# A nanobody against a DUF5339 domain-containing protein

The surface this nanobody (VHH) covers is mostly helical, with aliphatic and aromatic side chains bordered by polar ones. It belongs to a DUF5339 domain-containing protein from Gammaproteobacteria. All structures and binding effects here are computed, and none is measured.

Target sequence: MKPLLLSLLLLPAVAFANPTKMADDYCDTFKDISIKAYDTKEPAEKIAKDAVASLNAKKFDFAKLEATEAQFTEGTIEVVNSLRDAKAEIGSRAEFQEGLTQIVAACKIQLTSALEEQKK

Starting binder: QVQLVESGGGSVQPGESLRLSCQASGRSVSELPMAWYRQAPGKQRELVARIYFFGITKYGDSAWGRFTISRDNTRNTVYLQMTSLNVEDTAVYYCNGNLLPFGISSESYYYWGRGTQVTVSS

Predicted starting complex, target first:
């Protein structure tokens, strides 16, 4: 009997990706990025760096999105800059918050569903 | 699953206009990054226009102020209004959607329509 039997049986089960958790982590990170872009003057590169650090702390697996950390970083910088350029067109802070809530909810529903389809 | 069906293509003369539609079904595409791409014979597929969350838009070089992307969330539809068409605009136009709001390109999380033909000839 191997002394690591317990860890082998648990590690495969623990390593299994949870589509709902992955979608929540990704979409909540998008929410935080958007709030920082709208509410602060933080450099887009710092916002992206902090977002990557947060996802890495949650052990988010970019490979499940067939993406890299570098692609996420570049995309985040583009999102921050684009959102700031369009800030006046978005409207009041309340309109921003209302729209962001709907966007994040749609992100979670659709990404969860897509991740579940990948497992079939 | 999301299914995308393009319509509104056809044959027109230079200088004319067309409006392409992309009807989505299976799930809402509101707030998703949506785009129009095109591919002419012998050329690589290229971005024409993209619409992001909050209605943020970006245009490819080929659009050069002549094309407008928009969406109607109540009809689950994305549009491409094309004006001042010329023969270089002849291509198959594809609707595209992306589940990743950060603009990350990933084949598994992109979904494509079958395309609609636009032909501009005198």
């Amino acid at each position: 009997m191997k002394p690591l039997l317990l860890s082998l049986l648990l590690l495969p089960a623990v390593a299994f990706a949870n589509p709902t958790k992955m979608a929540d982590d990704y979409c909540d990170t998008f929410k935080d990025i958007s709030i920082k872009a709208y509410d602060t003057k933080e450099p887009a590169e710092k916002i992206a760096k902090d977002a990557v650090a947060s996802l890495n702390a949650k052990k988010f697996d970019f490979a499940k999105l067939e993406a890299t950390e570098a692609q996420f970083t570049e995309g985040t910088i583009e999102v921050v800059n684009s959102l700031r350029d369009a800030k006046a067109e978005i409207g009041s802070r309340a309109e921003f918050q209302e729209g962001l809530t709907q966007i994040v909810a749609a992100c979670k529903i659709q990404l969860t569903s897509a991740l579940e389809e990948q497992k079939k | 699953q999301v299914q995308l069906v393009e319509s509104g293509g056809g044959s027109v003369q230079p200088g004319e206009s067309l409006r392409l539609s992309c009807q989505a079904s299976g799930r809402s595409v509101s707030e998703l990054p949506m785009a129009w791409y095109r591919q002419a014979p012998g050329k690589q597929r290229e971005l024409v226009a993209r619409i992001y969350f909050f209605g943020i838009t970006k245009y490819g070089d080929s659009a050069w102020g002549r094309f407008t992307i928009s969406r109607d969330n109540t009809r689950n539809t994305v549009y491409l209004q094309m004006t001042s068409l010329n023969v270089e605009d002849t291509a198959v136009y594809y609707c595209n959607g992306n589940l990743l709001p950060f603009g990350i390109s990933s084949e598994s999380y992109y979904y494509w329509g079958r395309g609609t033909q636009v032909t501009v000839s005198s």

Numbering is sequential along each chain, not by an antibody scheme. Mutations are always in the binder, and each candidate is compared with its parent, the best design so far.

## CDR1 and the CDR3 contact patch

Relative to the parent, p.Glu31Ala + p.Ser106Glu makes the predicted interaction weaker. In the parent, Glu31 rests against target Ile103 and Ser106 hydrogen-bonds to the backbone of target Leu65. The candidate cannot be placed reliably, so its contacts offer no explanation.

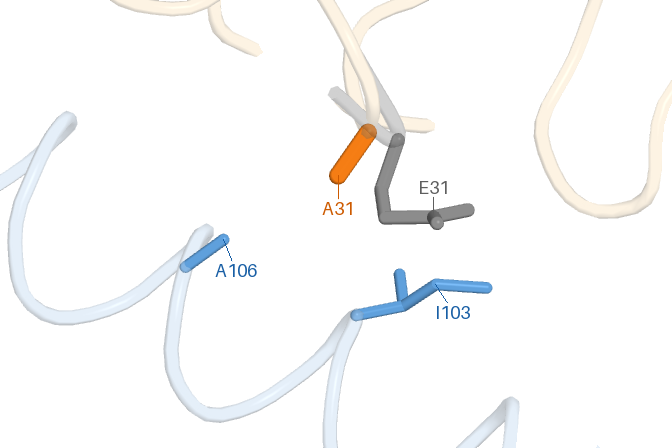
Close-up of p.Glu31Ala with target Ile103 and Ala106, showing the old side chain in gray, the new in orange and the target in blue. The close-ups each come from a single predicted structure, whose polar contacts are dashed; a bond that most other predictions lack is treated as absent in the text.

In our computational screen, p.Phe102Leu + p.Tyr109Phe is predicted to strengthen binding. Leu102 keeps target Tyr26, Phe30 and Phe72, trades Ile33 for Val79, and adds a backbone hydrogen bond to Tyr26. Phe109 loses the hydrogen bond to the target Lys64 backbone but keeps its hydrophobic neighbors and reaches target Gln118. Either mutation could be responsible, and both carry forward.

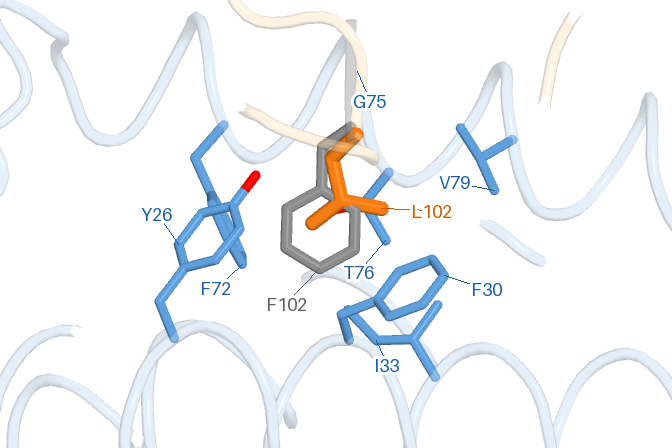
Close-up of p.Phe102Leu with target Tyr26, Phe30, Ile33, Phe72 and Val79.

Versus the parent, p.Leu100Ala is predicted to bind far worse. Binder Leu100 spans target Tyr26, Leu65 and Leu111, whereas alanine reaches only Tyr26. The methyl group probably leaves this hydrophobic pocket underfilled.

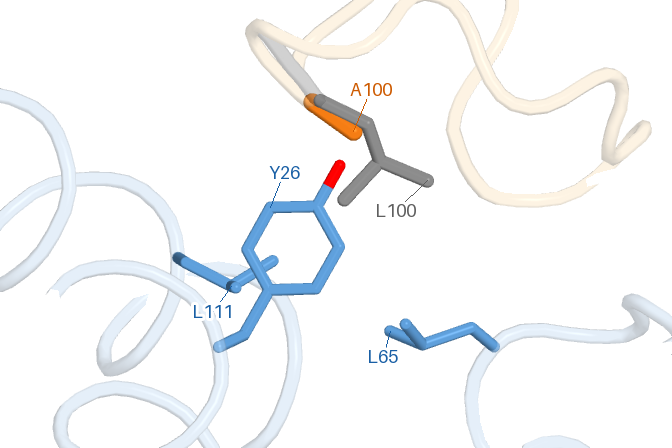
Close-up of p.Leu100Ala with target Tyr26, Leu65 and Leu111.

With p.Ile104Tyr + p.Ser106Thr, the modelled interaction is about as strong as the parent's. Position 104 exchanges packing against target Ala67, Gln71 and Phe72 for a hydrogen bond to Glu78. Position 106 moves its hydrogen bond from the target Leu65 backbone to Glu66. Gains and losses may cancel, and the parent stays.

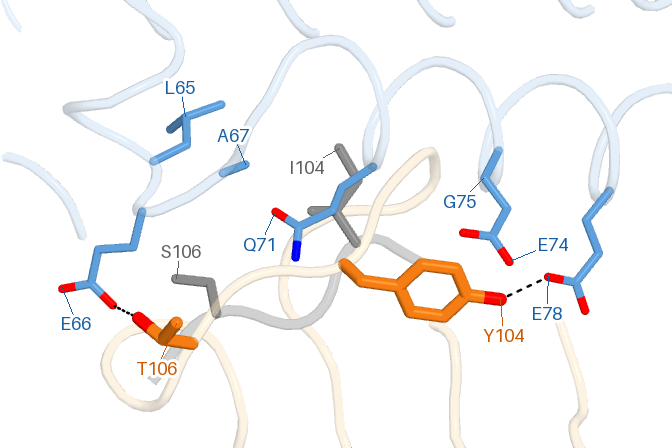
Close-up of p.Ile104Tyr + p.Ser106Thr with target Leu65, Glu66, Ala67, Gln71 and Glu78.

## CDR1, CDR2 and the rim of CDR3

The screen predicts that p.Glu31Asp + p.Gly55Asp strengthens binding. Asp31 touches target Ile103 as glutamate did, and position 55 has no lasting target contact before or after. Some CDR3 contacts even disappear, so the interface does not explain the gain. Both mutations join the parent.

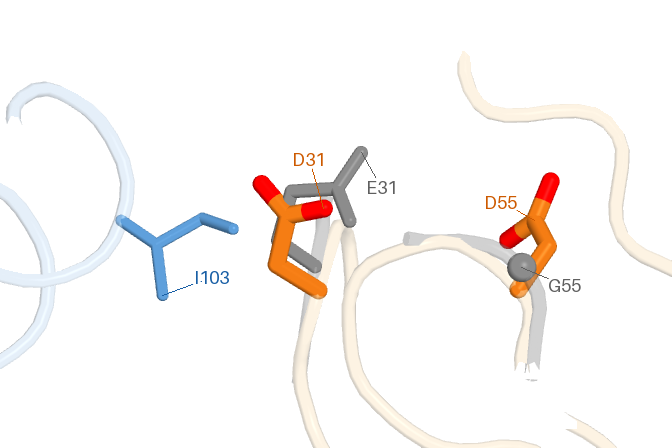
Close-up of p.Glu31Asp + p.Gly55Asp with target Ile103.

Against this parent, p.Ser108Ile is expected to bind better. Ser108 hydrogen-bonds to target Glu66. Isoleucine instead lies against target Leu65, Glu66 and Gln118 and forms a backbone-to-backbone hydrogen bond with Leu65. Burying more surface, including the carbon stems of polar side chains, plausibly outweighs the lost bonds. Binder Ile56 also gains contact with target Ile90. Ile108 is kept.

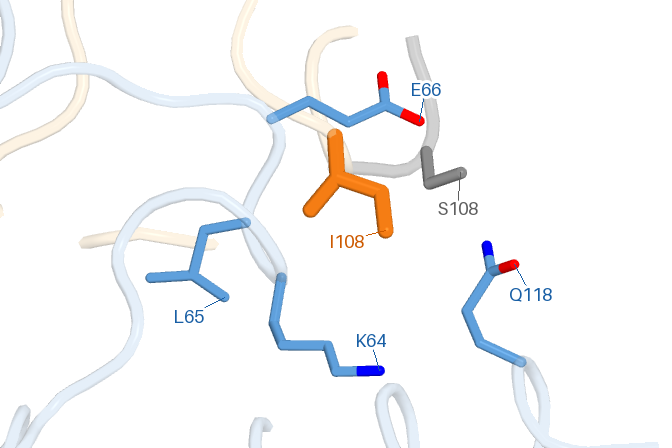
Close-up of p.Ser108Ile with target Lys64, Leu65, Glu66 and Gln118.

Relative to the parent, p.Ile56Thr makes the predicted interaction much weaker. Ile56 covers target Ser82, Leu83, Ala86 and Ile90. Threonine hydrogen-bonds to Ser82 and retains Ala86, but loses Leu83 and Ile90. A hydroxyl appears to be a poor substitute for this nonpolar coverage.

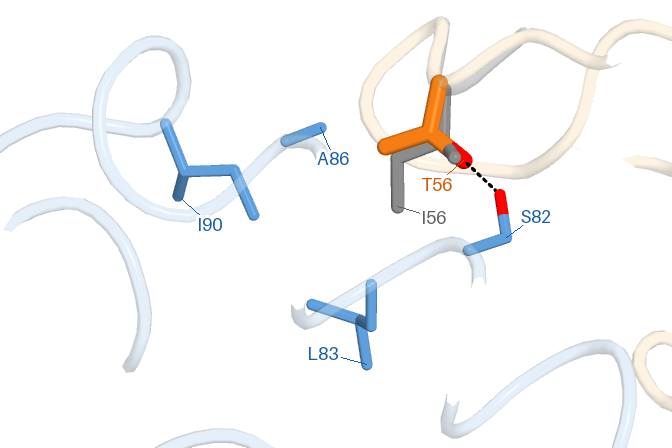
Close-up of p.Ile56Thr with target Ser82, Leu83, Ala86 and Ile90.

## The aromatic pocket and the leucine patch under CDR3

In the screen, p.Leu102Tyr + p.Ser105Ile is predicted to weaken binding sharply. Tyr102 keeps leucine's neighbors but loses the backbone hydrogen bond to target Tyr26. Ile105 gives up serine's hydrogen bond to target Gln71 and only grazes that residue and Glu66. Either loss could matter.

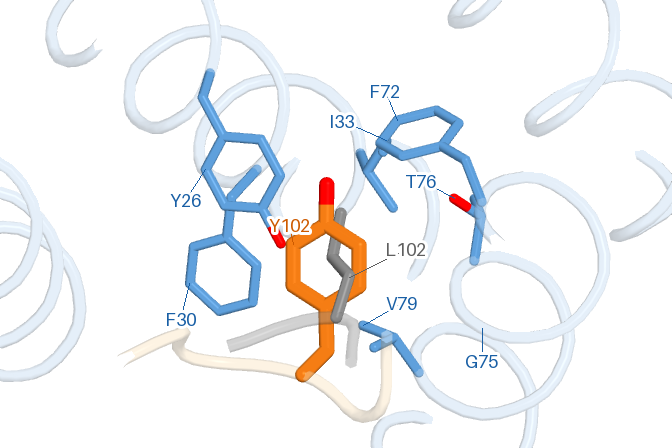
Close-up of p.Leu102Tyr with target Tyr26, Phe30, Phe72 and Val79.

Versus the parent, p.Leu102Phe alone is modelled as binding far worse. The restored ring regains target Ile33 but, like tyrosine, lacks the backbone hydrogen bond to Tyr26. In CDR2, Tyr52 loses target Val79 and Ile56 loses target Ile90. A ring may be too bulky for the loop to seat properly, which suggests that leucine contributed to the earlier gain.

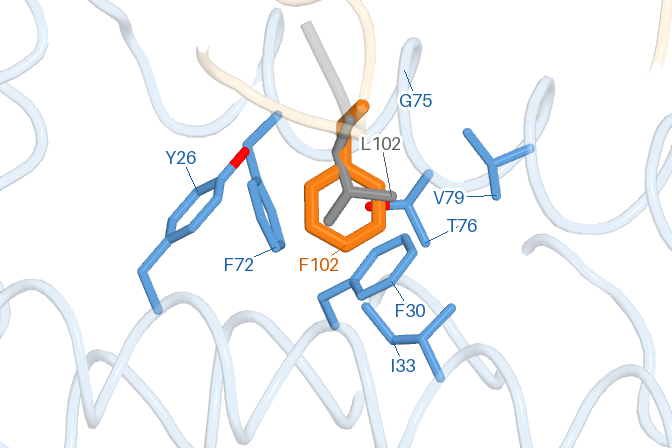
Close-up of p.Leu102Phe with target Tyr26, Phe30, Ile33, Phe72 and Val79.

With p.Ile108Thr + p.Phe109Tyr, the computed interaction is weaker than the parent's. Thr108 hydrogen-bonds to target Glu66 but loses both the packing and the backbone bond with Leu65. Tyr109 bonds to the target Lys64 backbone and Gln118 and picks up Leu65, but leaves Leu115. Hydroxyls again accompany the lower-ranked design at these positions, though their effects are not separated here.

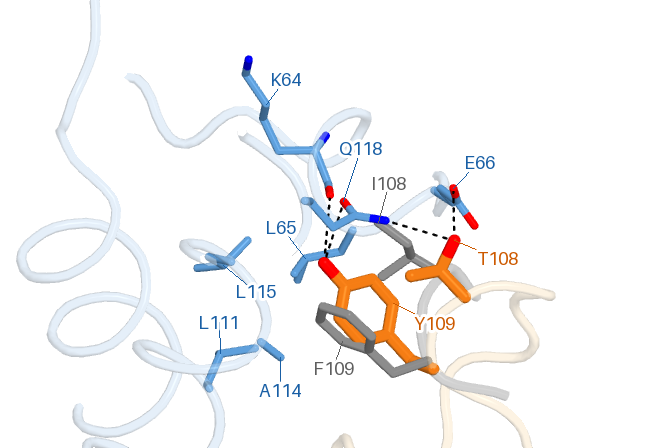
Close-up of p.Ile108Thr + p.Phe109Tyr with target Lys64, Leu65, Glu66, Leu115 and Gln118.

The screen predicts that p.Leu100Val + p.Glu107Phe greatly weakens binding. Valine keeps target Tyr26 and Leu111 but falls short of Leu65, while position 107 only brushes the target with either side chain. Given the alanine result, shortening binder Leu100 is the likelier cause.

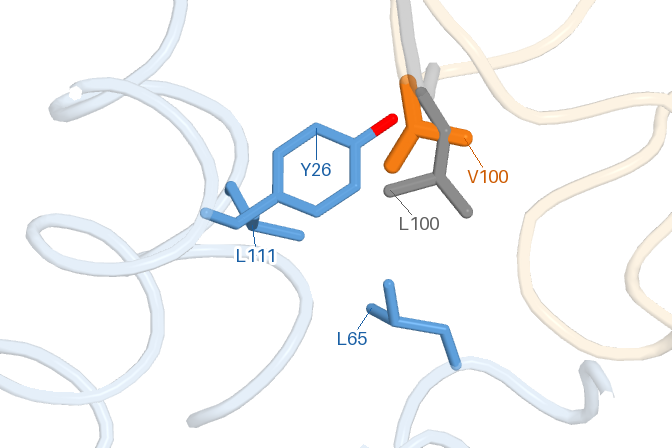
Close-up of p.Leu100Val with target Tyr26, Leu65 and Leu111.

## The CDR2 pocket and the flanking sites

Compared with the parent, p.Phe54Trp + p.Phe109Trp is expected to bind far worse. Phe54 sits among target Ile90, Phe96, Gly99, Leu100 and Ile103, and tryptophan gains Leu83 but loses Gly99. Trp109 keeps its neighbors and adds target Leu65, including a hydrogen bond to its backbone. Meanwhile, binder Arg27 loses target Ser113 and Ala114, so the larger rings may shift the binder despite their added contacts.

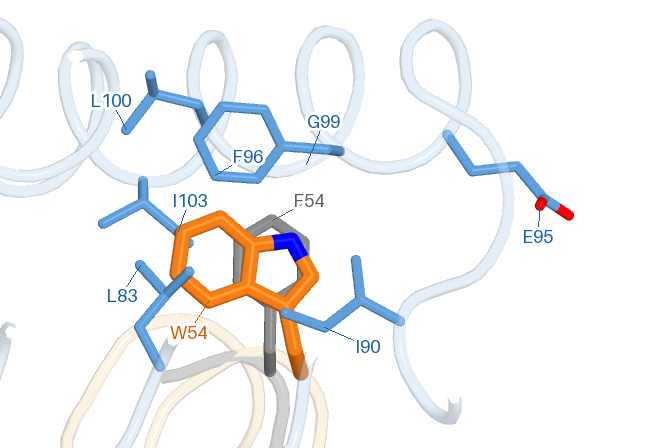
Close-up of p.Phe54Trp with target Leu83, Ile90, Phe96, Gly99, Leu100 and Ile103.

Relative to the parent, p.Ser28Tyr + p.Phe54Ala makes the predicted interaction much weaker. Tyr28 loses the backbone hydrogen bond to target Gln110, and Ala54 retains only target Ile90. Binder Phe53 picks up target Phe96 and Leu100, evidently without making up the loss. The vacated pocket is a plausible cause, but Tyr28 may contribute.

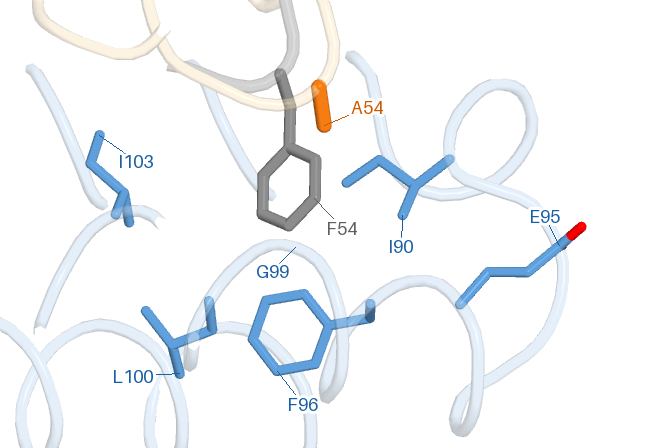
Close-up of p.Phe54Ala with target Ile90, Phe96, Gly99, Leu100 and Ile103.

In the screen, p.Lys58Asn + p.Glu107Leu is predicted to weaken binding. Lys58 lies against target Glu78, whereas asparagine hydrogen-bonds to Glu78 and Ser82. Leu107 makes closer contact with target Glu66 than glutamate does. Removing a positive charge beside Glu78 may be costly, as may the lost backbone bond between binder Ile108 and target Leu65.

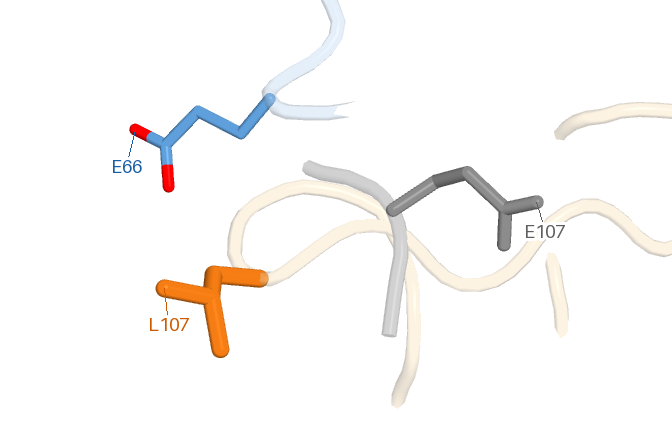
Close-up of p.Glu107Leu with target Glu66, with the old binder laid onto the new pose.

Versus the parent, p.Phe54Leu + p.Phe109His is predicted to bind worse. Leu54 keeps target Phe96, Gly99 and Ile103 but loses Ile90 and Leu100. His109 touches only target Leu65, leaving Leu111, Ala114, Leu115 and Gln118. Both sites lose hydrophobic coverage, so neither can be blamed alone.

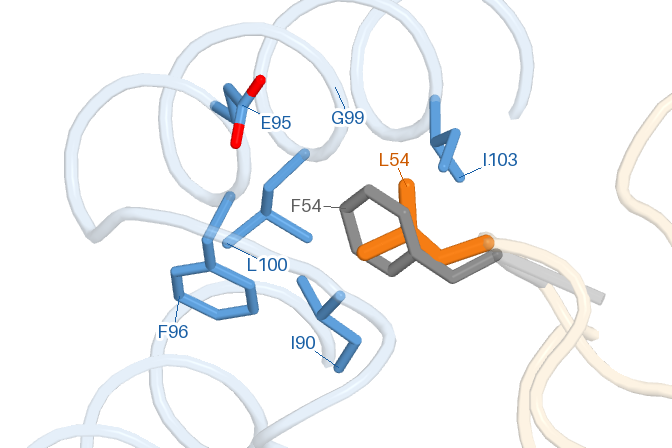
Close-up of p.Phe54Leu with target Ile90, Phe96, Gly99, Leu100 and Ile103.

## The whole interface

The best design carries p.Glu31Asp + p.Gly55Asp + p.Phe102Leu + p.Ser108Ile + p.Tyr109Phe. It is predicted to bind far better than the starting nanobody, and its interface is modelled with confidence.

Final binder: QVQLVESGGGSVQPGESLRLSCQASGRSVSDLPMAWYRQAPGKQRELVARIYFFDITKYGDSAWGRFTISRDNTRNTVYLQMTSLNVEDTAVYYCNGNLLPLGISSEIFYYWGRGTQVTVSS

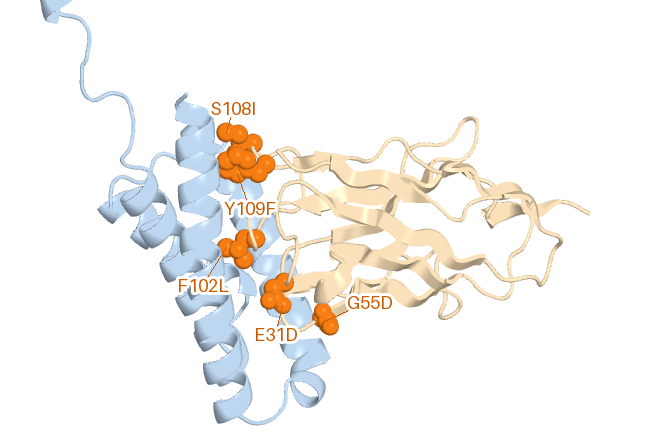
The final complex, with the target in pale blue, the binder in pale orange and side chains that differ from the start as orange spheres.

The predictions favor closely fitted hydrophobic side chains on this target. In CDR3, binder Leu100 supplies the length to reach target Leu65 and Leu111, Leu102 suits the pocket at target Tyr26 and Phe30, and Ile108 covers target Leu65 and Gln118. In CDR2, Ile56 covers target Leu83 and Ile90. Phenylalanine is preferred at binder 54, against target Phe96, and at 109, against target Leu111 and Leu115, although both were only changed alongside other positions.

The final model also uses binder Phe53 and Pro101 against target Phe30, and salt bridges from binder Arg27 to target Glu117 and Arg50 to target Glu78, none of them tested by mutation. Asp31 and Asp55 are favored as a pair, for no clear reason.

The predictions argue against shortening binder position 100, placing a ring at 102, or trading nonpolar coverage for a hydroxyl at 56 or 108. An added hydrogen bond or a larger side chain is not enough by itself to improve predicted binding.